# Nanobody recognition of a helical face of rubrerythrin

The target is rubrerythrin from Spirochaetota, possibly a single domain of the protein, and the binder is a 124-residue nanobody.

Target sequence: MDFIDVAILMEIEGENFYRDLILKTSNAGLKSILTMLADDEVKHRILFEKMKKSEKIEITISQTGIKAIEIFKEENKNDFIKSINQIQVYESVLKLEKESIDLYTAEVNKANNATQKEVIISIINEEKKHYELIEYIIDLVSKPQRWVEHAEFTIKEEY

Starting nanobody sequence: QVQLVESGGGLVQAGGSLRLSCAASGRTSSIGIMGWFRQAPGKEREFVAAIYLSTDYTYYADSVKGRFTISRDNAKNTVYLQMNSLKPEDTAVYYCAARLPGLFGILNLENYYWGQGTQVTVSS

The two are predicted to dock like this:
């Protein structure tokens, strides 16, 4: 399988992890975050499919990180944290995000096409934000005191 | 544990059709993906098609796209493979496979439960 086919599969797997979590999550705020993450994976799959077909691509910036912070500010801490279940699925999608970042970074380093490079870099940046957001959610299970501190974390790093 | 039972294999002429079924039993609520692999004599087991149970997303090997369709019946925990426009090179033992959620890599054979297989033979 070439790079683009592997990338399409990785985005499909990522969407499925998020949709599985959505089905098993009761808190509306967490559902919204997981829904935005799943929708970002669909966007990435479509971008890779367009690359495969040599179609014109327009890059858009995901709003998932910014909107997730707004949700954390509005949600009840205890209700949100209690709704986090299926930790093994969260850990599996975290691992998938890491592997996607590594795979796509290696491809960017080899790529000769400037337009394809820009698309892949945009996806890498969004997957890094996905990684940080999922890592924060996992961390809340064992360290709920990080709720307020981590709600600001993604704003200060790269937005 | 999960048990998988295939049916619907047989002998068919090239250009014909077959429909395979796979019934899952046991702890089926934990299954995240069901699909089909095939193995021709002297070859490695190869991916054919899968369906993701959370999204109903379907994925196909390039060699079968447009000819094969995977579908499911949730009420019966059953997955189907409709095989159209069959070719002699489709001759193989077809295995139903089920993967738990939380595992990734559609080609990672170690993460699947397997059926016994059903023979499909396509003659000229």
């Amino acid at each position: 399988m070439d790079f683009i086919d592997v990338a399409i599969l990785m985005e499909i797997e990522g969407e499925n992890f998020y949709r599985d979590l959505i089905l098993k999550t009761s808190n509306a705020g967490l559902k919204s975050i997981l829904t935005m993450l799943a929708d970002d994976e669909v966007k990435h799959r479509i971008l890779f499919e367009k690359m495969k077909k040599s179609e014109k691509i327009e890059i858009t910036i995901s709003q998932t990180g910014i909107k997730a912070i707004e949700i954390f500010k509005e949600e009840n801490k205890n209700d949100f944290i209690k709704s986090i279940n299926q930790i093994q699925v969260y850990e599996s999608v975290l691992k998938l995000e890491k592997e996607s970042i590594d795979l796509y970074t290696a491809e960017v380093n080899k790529a000769n096409n400037a337009t394809q490079k820009e698309v892949i870099i945009s996806i890498i940046n969004e997957e890094k934000k996905h990684y940080e957001l999922i890592e924060y959610i996992i961390d809340l299970v064992s360290k709920p005191q990080r709720w307020v501190e981590h709600a600001e974390f993604t704003i200060k790093e790269e937005y | 544990q999960v048990q998988l039972v295939e049916s619907g294999g047989g002998l068919v002429q090239a250009g014909g059709s077959l429909r395979l079924s796979c019934a899952a039993s046991g702890r089926t609520s934990s299954i995240g993906i069901m699909g089909w692999f095939r193995q021709a004599p002297g070859k490695e087991r190869e991916f054919v098609a899968a369906i993701y149970l959370s999204t109903d997303y379907t994925y196909y090997a390039d060699s079968v796209k447009g000819r094969f369709t995977i579908s499911r019946d949730n009420a019966k925990n059953t997955v189907y493979l409709q095989m159209n426009s069959l070719k002699p090179e489709d001759t193989a033992v077809y295995y139903c496979a089920a993967r738990l959620p939380g595992l990734f890599g559609i080609l990672n054979l170690e993460n699947y439960y397997w059926g016994q297989g059903t023979q499909v033979t396509v003659s000229s």

Residues are numbered sequentially along each chain, not by an antibody convention. All structures and binding outcomes here are computed predictions, not measurements.

The starting design rests its CDR2 and CDR3 loops against a helical surface. In CDR2, Tyr52 lies against target Ile12, Glu13 and Asn16 and hydrogen-bonds to Glu13, while Ser54 hydrogen-bonds to target Asp20. Binder Thr55 meets target Arg19, Tyr57 covers target Ile12 and Arg45, and Tyr59 leans on target Leu9.

In CDR3, Arg99 forms a salt bridge with target Glu13, which also accepts hydrogen bonds from the backbone of binder Gly105 and Ile106. The Gly102 backbone bonds to target Ser92, and Phe104 settles among target Glu13, Phe17, Lys95, Leu96 and Glu99. Framework Asp62 and Lys65 lie near like charges, target Asp5 and Lys52 respectively.

Each design is built from and compared with the template, the best design so far. Substitutions always refer to the binder.

## Ser29→Asp/Asp56→Gly

The Ser29→Asp/Asp56→Gly design is a poorer predicted binder than the starting template. Neither Ser29 in CDR1 nor Asp56 in CDR2 has a steady hold on the target, so the original contacts do not explain the decline. The variant cannot be placed on the target with confidence.

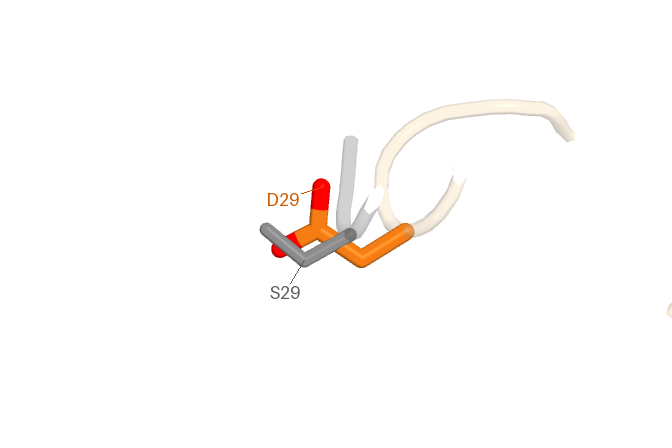
Ser29→Asp, with the old side chain in gray and the new in orange; target residues, blue in these close-ups, are too distant to appear here. Dashes in these pictures mark polar contacts in a single prediction; the text counts only contacts that most of the models share.

## Arg99→Lys/Gly105→His

Arg99→Lys/Gly105→His scores below the template, and its binding mode is uncertain. Both CDR3 positions originally engage target Glu13. Lysine keeps the positive charge but lacks arginine's broad, hydrogen-bonding guanidinium group, and histidine adds bulk where the backbone approaches the target. Either could disturb the arrangement.

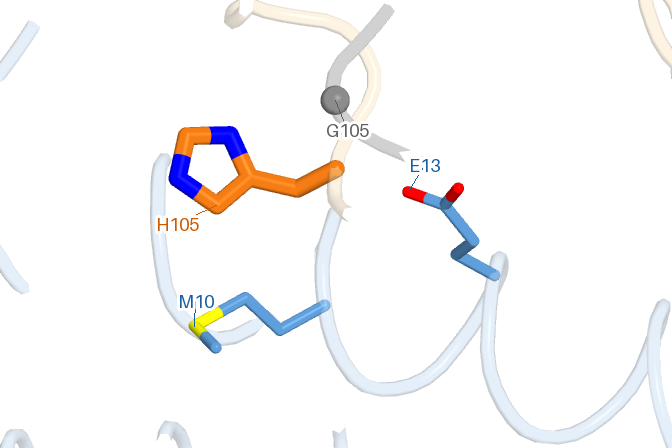
Gly105→His beside target Met10 and Glu13.

## Tyr59→Asp/Gly102→Phe

With Tyr59→Asp/Gly102→Phe, predicted binding weakens and no reliable pose emerges. Aspartate is an unlikely replacement for a ring resting on the nonpolar target Leu9. Phenylalanine may also crowd the spot where the Gly102 backbone bonds to target Ser92.

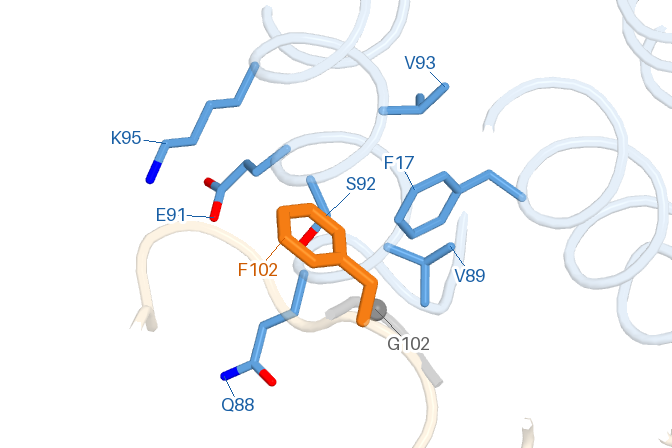
Gly102→Phe, laid onto the template's pose, near target Phe17, Val89, Ser92 and Lys95.

## Tyr59→Leu/Arg99→Glu

Tyr59→Leu/Arg99→Glu also gives a poorer predicted binder, with no dependable placement. Leucine preserves nonpolar character opposite target Leu9, though with a different shape. The charge reversal at binder position 99 is the more obvious suspect, since it would turn the salt bridge with target Glu13 into a repulsion.

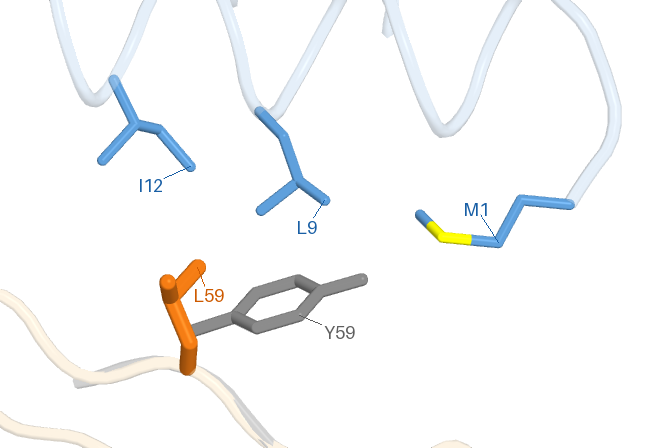
Tyr59→Leu, superposed on the template's pose, with target Met1, Leu9 and Ile12.

## Tyr59→Val/Phe104→His

The design carrying Tyr59→Val/Phe104→His scores below the template. Its pose is unresolved, but both substitutions plausibly give up nonpolar contact. Valine has less reach toward target Leu9, and histidine is smaller and more polar than the ring it replaces beside target Phe17 and Leu96.

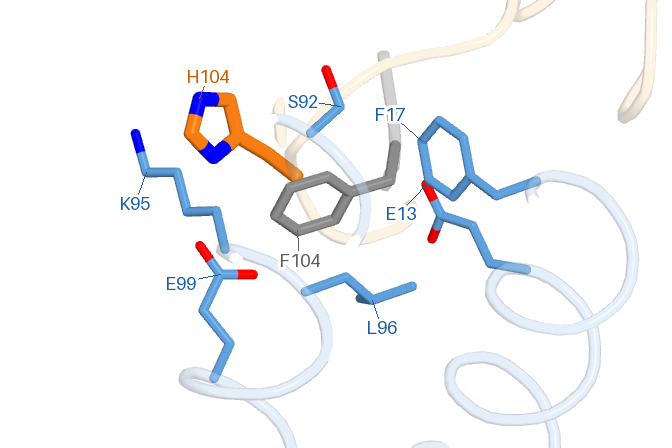
Phe104→His among target Glu13, Phe17, Lys95, Leu96 and Glu99.

## Ser54→Gly/Arg99→Lys

Ser54→Gly/Arg99→Lys is a poorer predicted binder, again without a trustworthy pose. Glycine removes the hydroxyl that bonds to target Asp20, and lysine may reproduce arginine's pairing with target Glu13 imperfectly. Lys99 has now appeared in two unfavorable designs, though never alone.

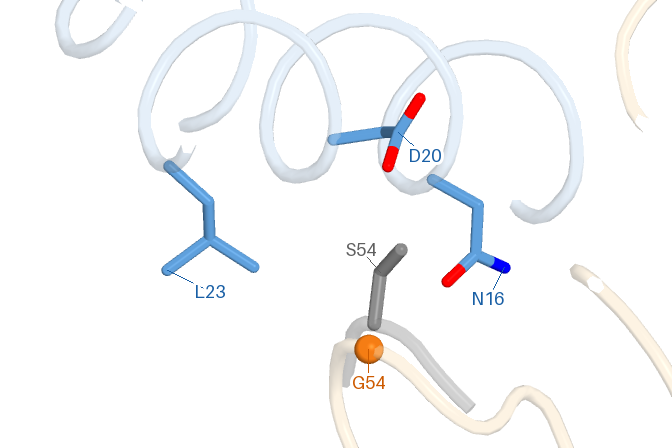
Ser54→Gly, placed on the template's pose, near target Asn16, Asp20 and Leu23.

## Tyr57→Phe/Tyr59→Lys

Changing CDR2 by Tyr57→Phe/Tyr59→Lys yields a design that scores below the template and has no well-defined position on the target. Phenylalanine retains the ring that covers target Ile12 and Arg45, losing only a hydroxyl. Lysine is the larger departure, trading the aromatic surface against target Leu9 for a flexible, charged chain.

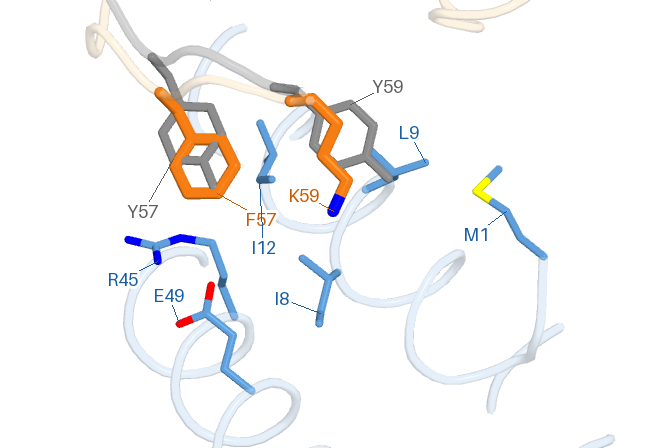
Tyr57→Phe/Tyr59→Lys with target Leu9, Ile12, Arg45 and Glu49.

## Gly32→Ser/Ile106→Leu

Gly32→Ser/Ile106→Leu is a far better predicted binder. Gly32 in CDR1 has no lasting contact, whereas serine hydrogen-bonds to target Asn16 and Asp20. A small hydroxyl suits these polar neighbors, which lie one helical turn apart.

Leu106 only grazes target Leu9 and Glu13, where isoleucine made a nonpolar contact and a backbone bond. Binder Gly105 also loses its bond to Glu13, while Thr55 gains contact with target Glu15. The new serine bonds offer the readiest explanation, although the substitutions are not tested separately. Both enter the template.

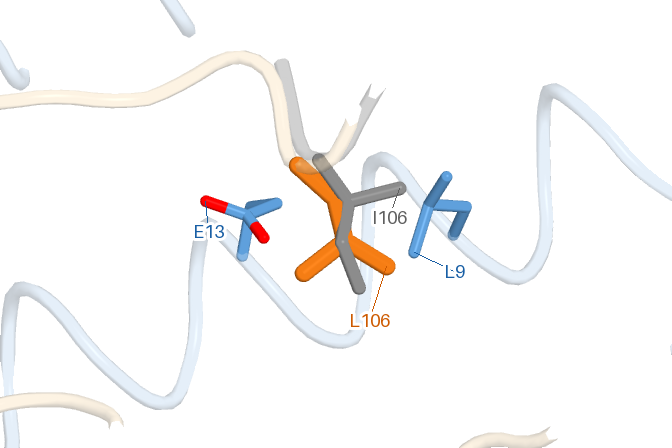
Ile106→Leu next to target Leu9 and Glu13.

## Ser29→Asp/Pro101→Ile

Ser29→Asp/Pro101→Ile scores far above the updated template, and both substitutions are kept. Pro101 in CDR3 only brushes target Asp20 and Val89. Isoleucine fits against both and reaches target Lys24, probably because its branched hydrocarbon fills the space between the two helices more completely.

At binder position 29, a glancing contact with Lys24 becomes a backbone hydrogen bond. Asp29 also featured in the first, unfavorable design, so its effect evidently depends on context or is outweighed by its partner's.

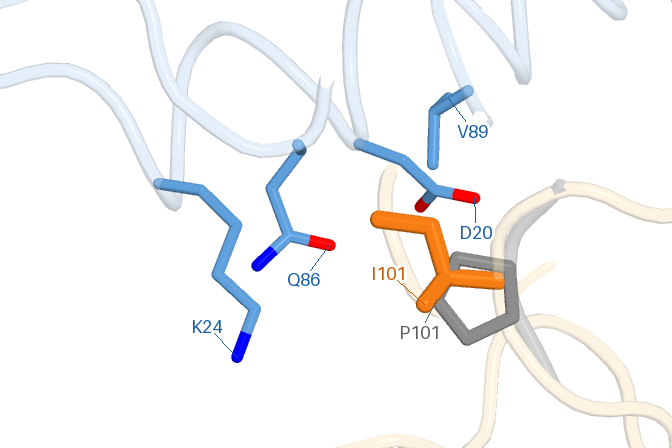
Pro101→Ile with target Asp20, Lys24, Gln86 and Val89.

## Arg99→Lys/Gly105→Asn

On this template, Arg99→Lys/Gly105→Asn is a much poorer predicted binder, and no convincing pose is found. Arg99 is the salt-bridge partner of target Glu13, which Gly105 now touches only lightly. Every replacement of Arg99 has accompanied a decline, suggesting that charge alone is insufficient, though asparagine could also strain the loop at position 105.

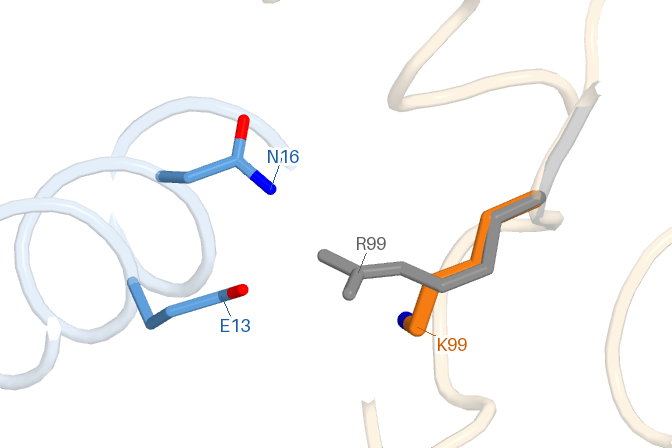
Arg99→Lys, overlaid on the template's pose, beside target Glu13 and Asn16.

## Tyr57→Val/Gly105→His

Tyr57→Val/Gly105→His scores far below the template. The nanobody shifts, and Val57 merely skims target Asn16 where tyrosine covered target Ile12 and Arg45. His105 lies against target Glu99 and hydrogen-bonds to it, while binder Asp29 loses its bond to target Lys24. The new histidine contact may come at the cost of the wider fit.

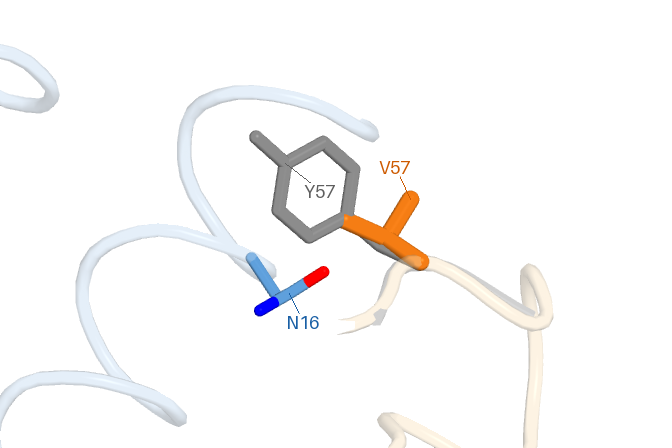
Tyr57→Val near target Asn16, with the old binder laid onto the new pose.

## Ser30→Asp/Tyr57→Val

The pair Ser30→Asp/Tyr57→Val makes a better predicted binder and becomes the template. Ser30 in CDR1 has no steady partner, but aspartate forms a salt bridge with target Lys24, while the Asp29 backbone bond to that lysine disappears. Val57 gives up target Arg45 yet keeps a nonpolar contact with target Ile12.

Valine is therefore compatible with a favorable prediction, which points toward His105 as the difficulty in the preceding design. Whether valine itself helps is unresolved.

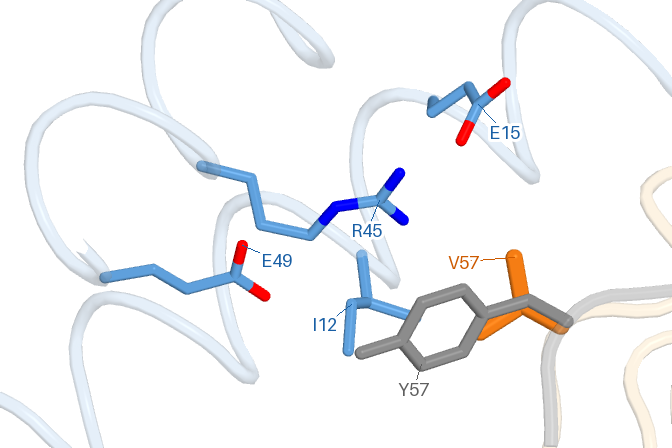
Tyr57→Val with target Ile12, Glu15, Arg45 and Glu49.

## Gly102→Arg/Phe104→Tyr

Predicted binding falls sharply with Gly102→Arg/Phe104→Tyr, and the pose moves. Arg102 finds no stable contact to replace glycine's backbone bond to target Ser92. Tyr104 retains target Lys95 but leaves Phe17, Leu96 and Glu99. Farther away, binder Ser32 loses its bonds to target Asn16 and Asp20, and binder Tyr52 its bond to target Glu13. Added bulk at either CDR3 position may prevent the loop from seating.

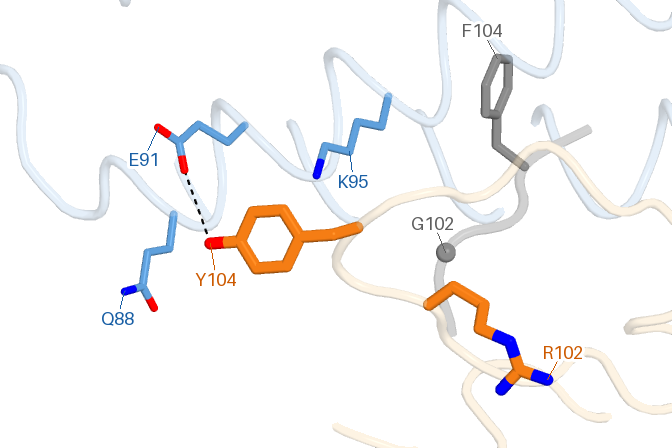
Gly102→Arg/Phe104→Tyr near target Gln88, Glu91 and Lys95, with the old binder laid onto the new pose.

## Val57→Ala/Leu103→Ile

Val57→Ala/Leu103→Ile is a much poorer predicted binder. In a displaced pose, alanine loses target Ile12 and only grazes target Asn16, perhaps because a methyl group is too short for this spot. Ile103 loses leucine's faint contact with target Phe17, and binder Phe104 parts from target Lys95. Isoleucine branches closer to the backbone and might reshape CDR3, but the contacts cannot apportion the effect.

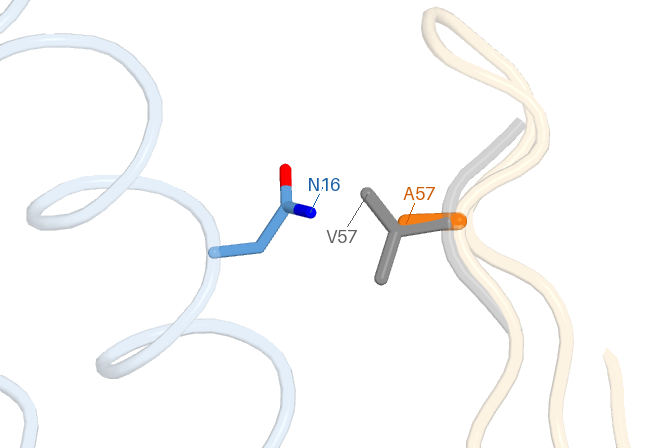
Val57→Ala beside target Asn16, with the old binder superposed on the new pose.

## Tyr59→Pro/Ile101→Arg

Tyr59→Pro/Ile101→Arg scores below the template. Proline keeps little of tyrosine's contact with target Leu9. Arg101 forms a salt bridge with target Asp20, but gives up isoleucine's contacts with target Lys24 and Val89. Binder Phe104 gains contact with target Glu13, while binder Asp30 loses its bridge to Lys24. One ion pair is thus exchanged for another, apparently with a net loss of nonpolar fit.

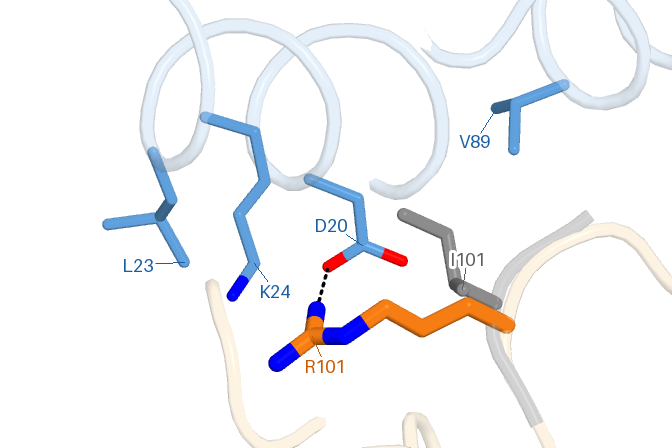
Ile101→Arg among target Asp20, Leu23, Lys24 and Val89.

## Asp29→Gly/Phe104→Asn

The Asp29→Gly/Phe104→Asn design scores far below the template. Position 29 remains at the fringe of target Lys24 with either residue. Asn104, however, keeps only target Phe17, losing Lys95, Leu96 and Glu99. The backbone bonds from binder Gly105 and Leu106 to target Glu13, both present again in the current template, also vanish. The phenyl ring may therefore both fill its site and position the adjoining backbone.

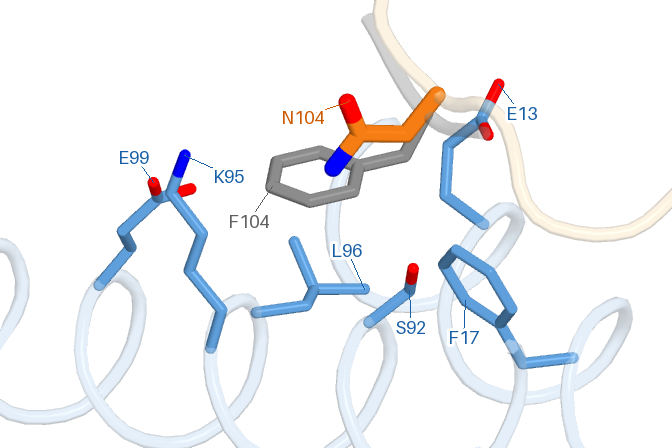
Phe104→Asn with target Glu13, Phe17, Lys95, Leu96 and Glu99.

## Tyr52→Asn/Leu106→Val

With Tyr52→Asn/Leu106→Val, the nanobody is a far poorer predicted binder and adopts a different pose. Asn52 retains target Asn16 but loses tyrosine's contact with target Ile12 and its hydrogen bond to target Glu13. Val106 keeps neither leucine's contact with target Leu9 nor its backbone bond to Glu13. Shortening both side chains probably undermines the center of the interface.

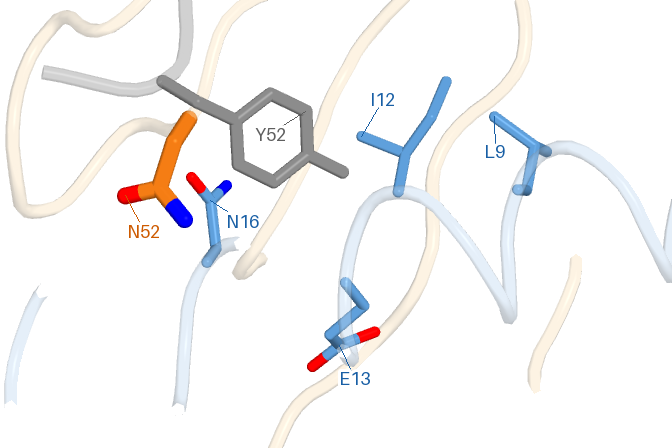
Tyr52→Asn facing target Leu9, Ile12, Glu13 and Asn16.

## Val57→Tyr/Phe104→Leu

Val57→Tyr/Phe104→Leu scores below the template. Restoring Tyr57 recovers target Arg45 alongside Ile12. Leu104 holds target Phe17, Lys95 and Leu96 but misses target Glu99. Binder Ile101 loses target Lys24, and the Gly105 and Leu106 backbone bonds to target Glu13 disappear. Those bonds also vanish in the Asn104 design, suggesting that the ring's shape matters as well as its nonpolar character.

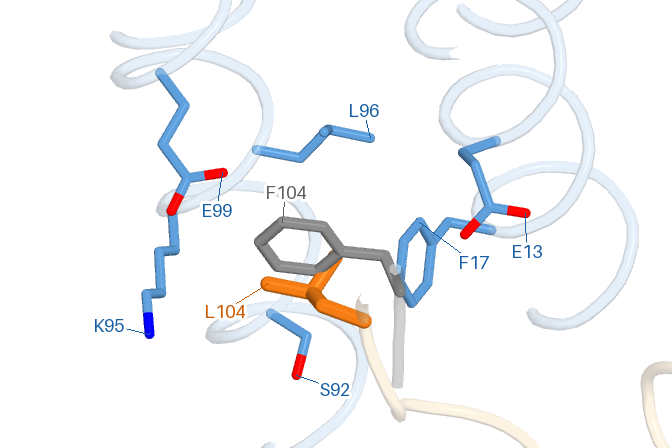
Phe104→Leu among target Glu13, Phe17, Lys95, Leu96 and Glu99.

## The final design

The best design carries Ser29→Asp/Ser30→Asp/Gly32→Ser/Tyr57→Val/Pro101→Ile/Ile106→Leu. It is a far better predicted binder than the starting nanobody, and its interface is modelled with confidence.

Final nanobody sequence: QVQLVESGGGLVQAGGSLRLSCAASGRTDDISIMGWFRQAPGKEREFVAAIYLSTDVTYYADSVKGRFTISRDNAKNTVYLQMNSLKPEDTAVYYCAARLIGLFGLLNLENYYWGQGTQVTVSS

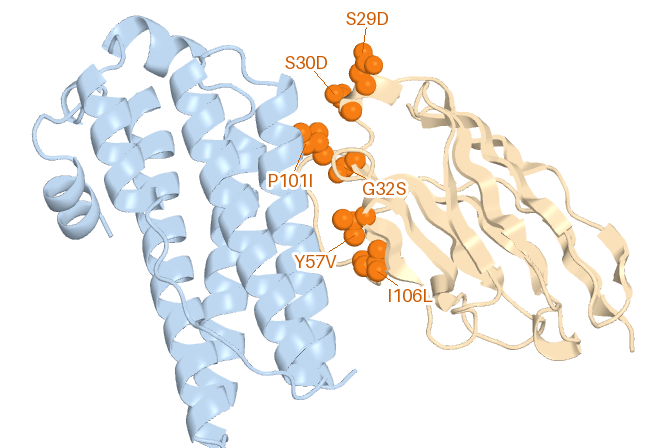
The final complex, with the target in pale blue, the binder in pale orange and the side chains that differ from the start as orange spheres.

## What the target asks of a binder

Because substitutions come in pairs, preferences at single positions remain inferences. The predictions favor surrounding target Glu13 with binder Arg99, the Tyr52 hydroxyl and the backbone of Gly105 and Leu106. Farther along that helix, they favor small hydroxyl side chains at binder positions 32 and 54 for target Asn16 and Asp20, and an aspartate at position 30 for target Lys24.

The favored nonpolar contacts are closely matched in shape. Binder Phe104 sits against target Phe17, Lys95, Leu96 and Glu99, and binder Ile101 spans target Asp20, Lys24 and Val89. Binder Tyr59 and Leu106 cover target Leu9, while Tyr52 and Val57 cover target Ile12.

The predictions argue against adding side chains at binder Gly102 or Gly105, replacing Arg99 or Phe104 even conservatively, and trimming the residues that face target Leu9 and Ile12. A new hydrogen bond or salt bridge appears most useful when it extends the interface, as in CDR1, without displacing the existing fit.